The starting design is a 69-residue minibinder against the ribonuclease E inhibitor RraB from Achromobacter, modelled with its three-stranded sheet lying across a target helix and pairing with the edge of the target's sheet.

Target sequence: MEVSQASIDGMYSKMAQNGWDTFGRLKWSYCFMASQEHALELIFRKIADSKYLLESLEQADDEDGGWTMCVSKIEILPADKLFRRCDAFNDLADEYGALFDGWDVAQVA

Starting binder: MTALERLRAIGARILRVTVWVDPAGQPYALFLFFYRYPDPDEPEPEGRFRLEAVPEEEAARYRAEFPGN

Predicted starting complex, target first:
Amino acid sequence: MEVSQASIDGMYSKMAQNGWDTFGRLKWSYCFMASQEHALELIFRKIADSKYLLESLEQADDEDGGWTMCVSKIEILPADKLFRRCDAFNDLADEYGALFDGWDVAQVA
Amino acid sequence: MTALERLRAIGARILRVTVWVDPAGQPYALFLFFYRYPDPDEPEPEGRFRLEAVPEEEAARYRAEFPGN
């Protein structure tokens, strides 16, 4: 997944215009895709000590479909750290022949 | 498959799409959406944001489909 620091800064601005506290605790979710489940398990083991919660690990519905894993973390995450996080997750996914497929963010309930 | 189509495939209900182009000329789309079946243990009353780098033809489609952003 390729995003620029400028695009992340723009997103934080739009979130703030929508009334979100971008300097507060939010639920950040990250998704990985791989052809094999084991690659995703190895990725999760690499981040397990960093308080990530496993949200899902599912096989796609089609017969040749791969696997998708989504993890989450509730944290205060400044825009510059999100950029570095995305870069690190791209590298981590590449290490195991997986794809970092993106991220989304929600308010904490 | 476009970014919008991927979100709809997982049952997302799209509320807003904001499109812009960064200084390097890359278009982006920021989606505000809900999942089809919100988890009652993790409610998401204001939806979720997801940012995608998108091709120009996709960005043009979103400007037309989601005007006012």

Binder T18, W20, Y28 and L30 cover the helix around target S7, G10, M11 and K14. On the binder's third strand, F49 makes a backbone hydrogen bond with target V105, and L51 sits between the helix and target W103. Binder R48 and R50 form salt bridges with target D104 and D101, respectively.

All structures and binding effects here come from computation, not experiment. Each variant is built on the best design so far, called the reference, and compared with it.

## Variant 1: L30Y and R48I

Together, L30Y and R48I greatly weaken predicted affinity. In the reference, L30 rests against target M11 and K14, while R48 pairs with target D104 and hydrogen-bonds to S29. The variant cannot be placed reliably. Tyrosine may crowd the helix and isoleucine cannot keep the salt bridge, but their effects are not separable here.

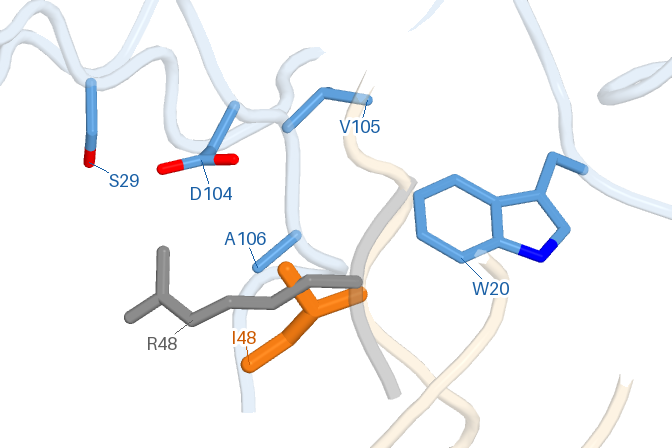
R48I is shown near target W20, S29, D104, V105 and A106, with the old side chain gray, the new one orange and target residues blue. These views use one predicted model apiece and draw its polar contacts as dashes; the text counts only contacts that most of the models share.

## Variant 2: G47E

G47E likely makes a tighter binder, and it is carried forward. Like the glycine, this third-strand glutamate only grazes target W20 and V105 to Q107. Elsewhere, binder Y37 gains packing against target S29, E55 and C70, while binder E44 and E46 lose contact with target A106 and W20, respectively. The benefit may be indirect, with a less flexible strand repositioning the preceding loop.

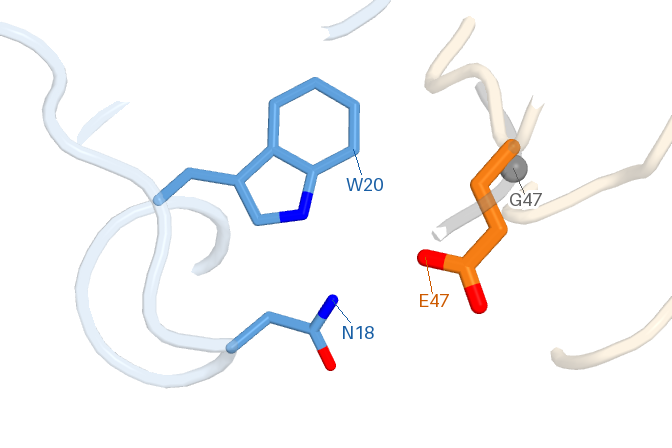
G47E is shown beside target N18 and W20.

## Variant 3: D39G

Set against the new reference, D39G has inferior predicted binding. It removes a loop charge close to target E55, which sounds helpful, but the glycine finds no lasting contact and binder Y37 loses its new packing. Added loop flexibility may outweigh the relief from repulsion in this sequence.

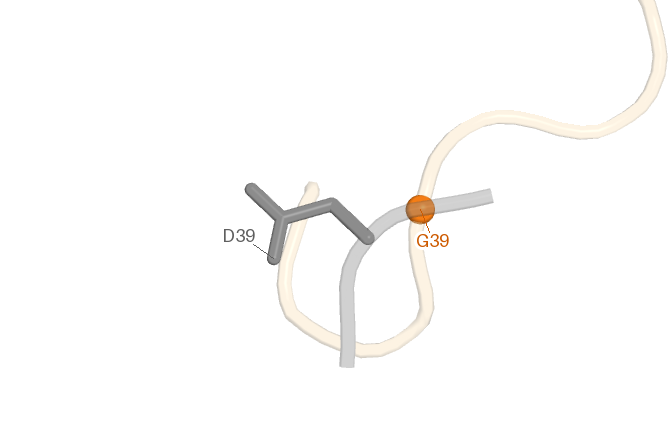
D39G is shown with the old binder laid onto the new pose and no target residue near enough to draw.

## Variant 4: R6K and F33V

Modelled engagement falls sharply with R6K and F33V. Position 6, in the binder's helix, has no stable target contact with either residue. On the second strand, F33 lies against target D104, a contact the shorter valine loses. That makes F33V the likelier culprit, although neither mutation is tested alone.

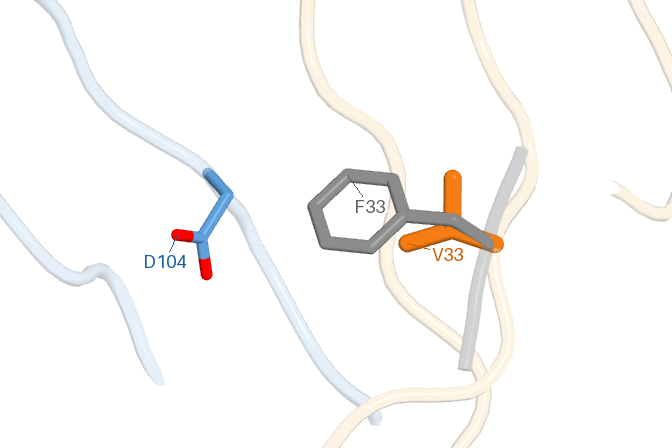
F33V is shown beside target D104.

## Variant 5: R50A

R50A severely weakens predicted affinity. The arginine holds target D101 through both a salt bridge and a hydrogen bond to its backbone. Alanine's methyl group can supply neither, which may explain why no dependable bound arrangement emerges.

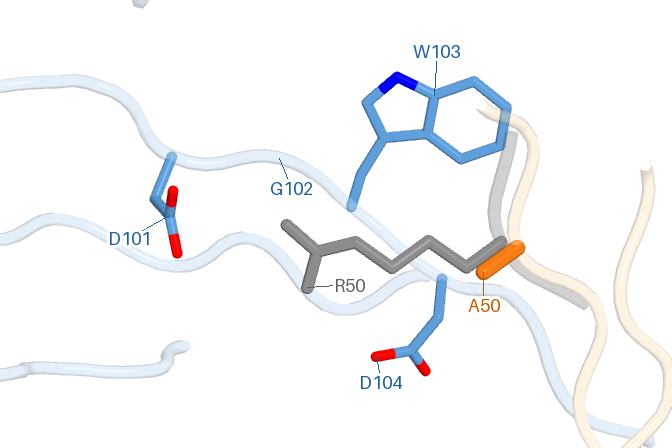
R50A is shown with target D101, G102, W103 and D104.

## Variant 6: L30K

L30K likely makes a far looser binder. Leucine's branched hydrocarbon suits target M11 and the aliphatic stem of K14. The variant's placement is uncertain, but lysine would plausibly bury a positive charge next to another one.

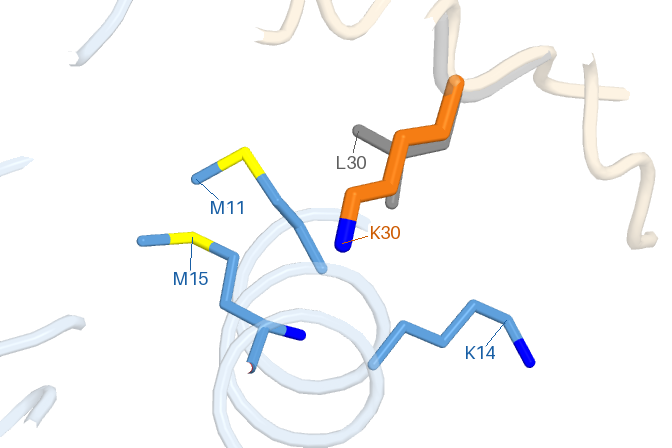
L30K is laid onto the earlier design's pose, beside target M11, K14 and M15.

## Variant 7: R50M

Compared with the reference, R50M is computed to bind far worse. Methionine only brushes target W103 and D104, and the bonds to D101 disappear. Binder F33 and Y37 also lose packing on target D104 and E55, respectively. A long, flexible side chain apparently cannot stand in for arginine's charged tip.

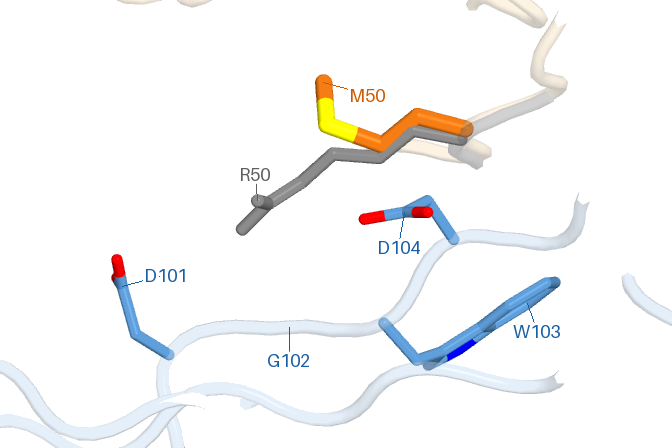
R50M is shown against target D101 through D104.

## Variant 8: L30W

Predicted engagement drops steeply with L30W. Leucine's fit against target M11 and K14 gives way to a complex that cannot be modelled with confidence. Tryptophan is hydrophobic too, so the trouble is probably size or shape, consistent with the earlier variant containing tyrosine.

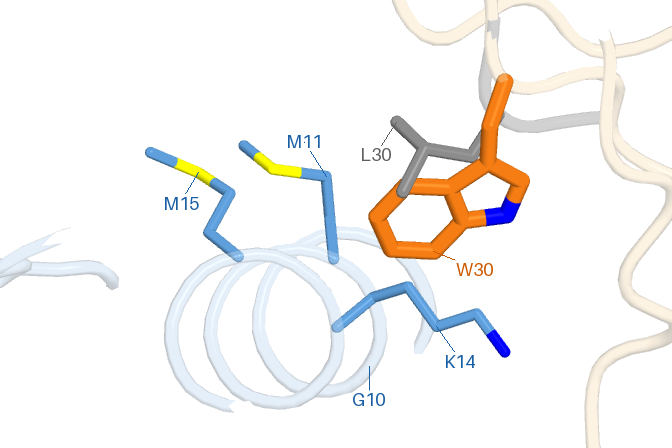
L30W is shown with target G10, M11, K14 and M15.

## Variant 9: W20E

Binder W20E greatly reduces expected affinity. In the reference, this first-strand tryptophan covers target S7, G10 and K14. A glycine leaves a shallow patch on a helix that suits a broad ring. Glutamate presumably covers it poorly, and the variant has no convincing docked position.

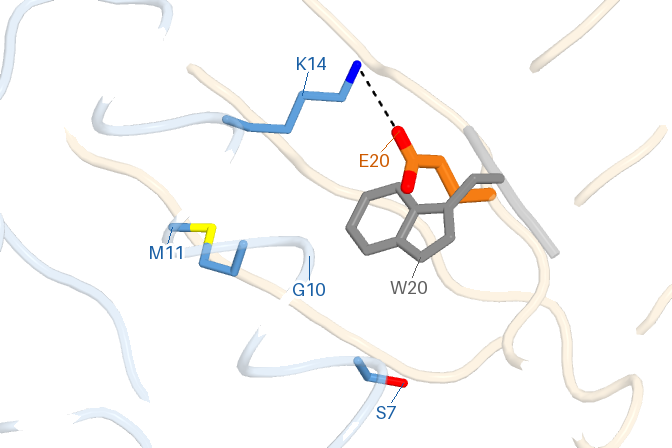
Binder W20E is shown with target S7, G10, M11 and K14.

## Variant 10: D39G and P40S

D39G with P40S likely makes a far tighter binder, and both mutations join G47E in the reference. Where D39 put a like charge near target E55, G39 now makes a backbone-to-backbone hydrogen bond with it. P40 had no persistent contact, and S40 only skims target K27 and E55.

D39G alone was unfavorable on the same background, so adding P40S changes its effect. Removing proline's rigid ring may let the glycine turn its backbone toward the target strand. Whether P40S helps by itself is untested.

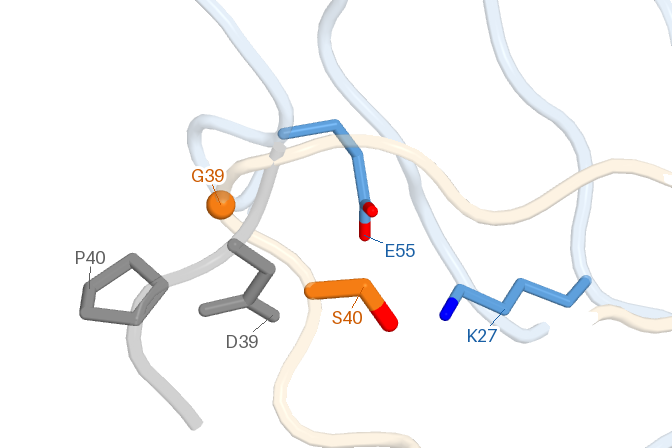
D39G and P40S are shown near target K27 and E55.

## Variant 11: R50I

Against the updated reference, R50I shows far inferior predicted binding. Isoleucine keeps the packing on target D104 but gives up both bonds to D101, and binder L51 loses contact with target I8. Even a residue that favors strands seems unable to make up for those polar interactions.

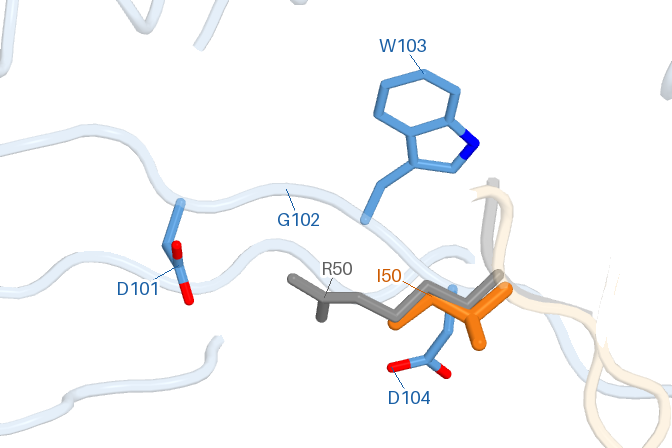
R50I is shown alongside target D101 through D104.

## Variant 12: R16K and L51M

Modelled engagement wanes with R16K and L51M. Lysine keeps the first-strand hydrogen bond to target N18, and methionine keeps leucine's contacts with target S7, I8, M11 and W103. Nearby, however, binder W20 trades target S7 for M11, binder D22 loses its hydrogen bond to target S4, and binder Y28 comes off target V3. These conservative changes may shift the sheet on the helix, though neither can be blamed individually.

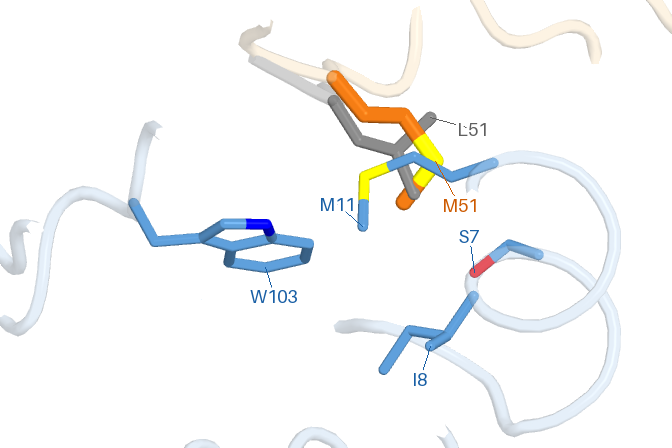
L51M is shown among target S7, I8, M11 and W103.

## Variant 13: F49W and L51D

F49W plus L51D weakens predicted affinity by a wide margin. Tryptophan retains F49's backbone bond and its packing on target M15, N18 and W20, adding K14 and V105. Aspartate hydrogen-bonds to target S7 but loses I8. Binder T18 and Y28 also lose packing, while R48 gains a hydrogen bond to target S29. A charge in leucine's largely nonpolar pocket is a plausible cause, but F49W may contribute.

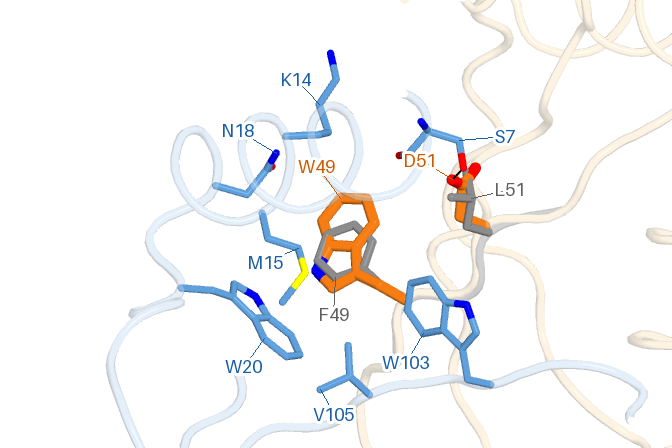
F49W and L51D are shown with target S7, K14, M15, N18, W20, W103 and V105.

## Variant 14: E47L and L51E

E47L with L51E likely gives a much looser binder. L47 now packs against target W20, which the glutamate only grazed, but position 51 loses target I8 and W103. Binder D22 and Y28 also let go of the target's N-terminal residues. This again suggests that the pocket disfavors an acid, though the second mutation clouds the comparison.

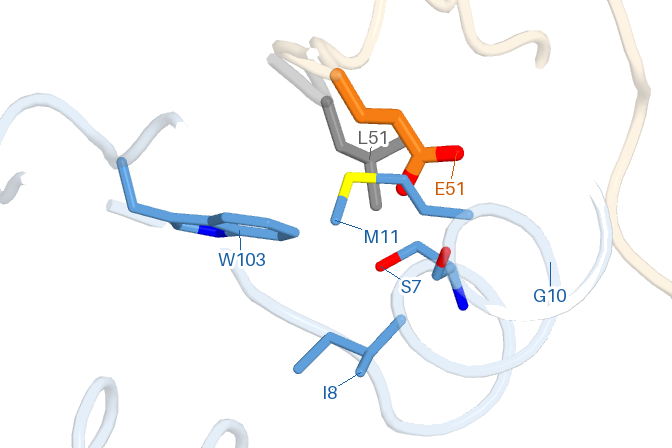
L51E is shown with target S7, I8, G10, M11 and W103.

## Variant 15: L51A

Next to the reference, L51A is predicted to bind far more weakly. Of leucine's partners, alanine reaches only target M11, and binder D22 and Y28 again lose their hold around target V3 and S4. No charge is introduced, so filling the pocket appears to matter in itself.

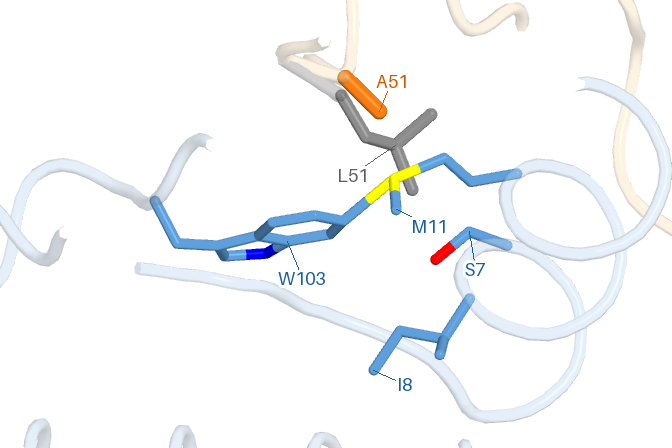
L51A is shown with target S7, I8, M11 and W103.

## Variant 16: E42I and R50W

Computed engagement declines heavily with E42I and R50W. Loop position 42 is marginal to the interface before and after. Tryptophan spreads over target G102, W103 and D104 but forfeits the bonds to D101, and binder L51 slips off target I8. Although E42I is not separated out, the result matches the single substitutions of R50.

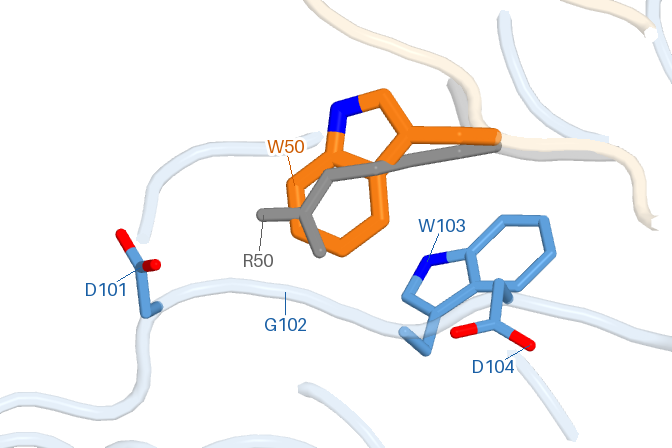
R50W is shown beside target D101 through D104.

## The resulting design

The best design overall is variant 10, carrying G47E, D39G and P40S. It has a confidently modelled interface and is predicted to bind far better than the start.

Final binder: MTALERLRAIGARILRVTVWVDPAGQPYALFLFFYRYPGSDEPEPEERFRLEAVPEEEAARYRAEFPGN

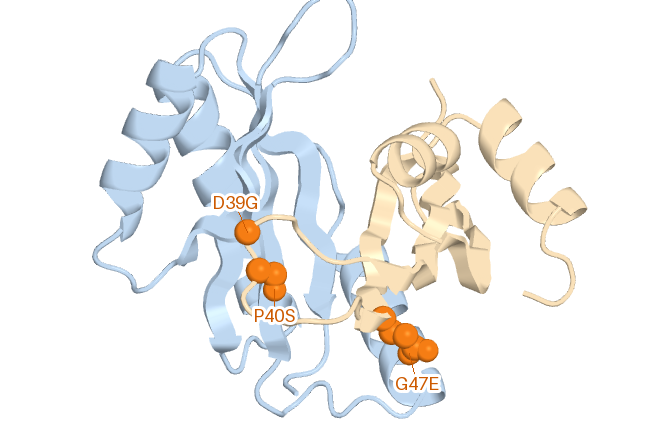
The final complex is shown with the target pale blue, the binder pale orange and the side chains that differ from the start as orange spheres.

Against the target helix, the predictions favor well-fitted hydrophobic side chains: a broad aromatic at binder position 20 and leucines at 30 and 51. Binder F49 adds packing and strand pairing, though it is never varied alone. Along the target's acidic strand, they favor arginine at binder position 50 to hold target D101, with binder R48 and F33 retained against target D104.

In the binder's loop, the predictions favor G39 together with S40, giving a backbone bond to target E55 while binder Y37 lies on the target sheet, apparently helped by E47 on the adjoining strand. They argue against charge or extra bulk at binder position 30, an acid at 20, a small or acidic residue at 51, and trading the polar bonds of R50 for hydrophobic contact.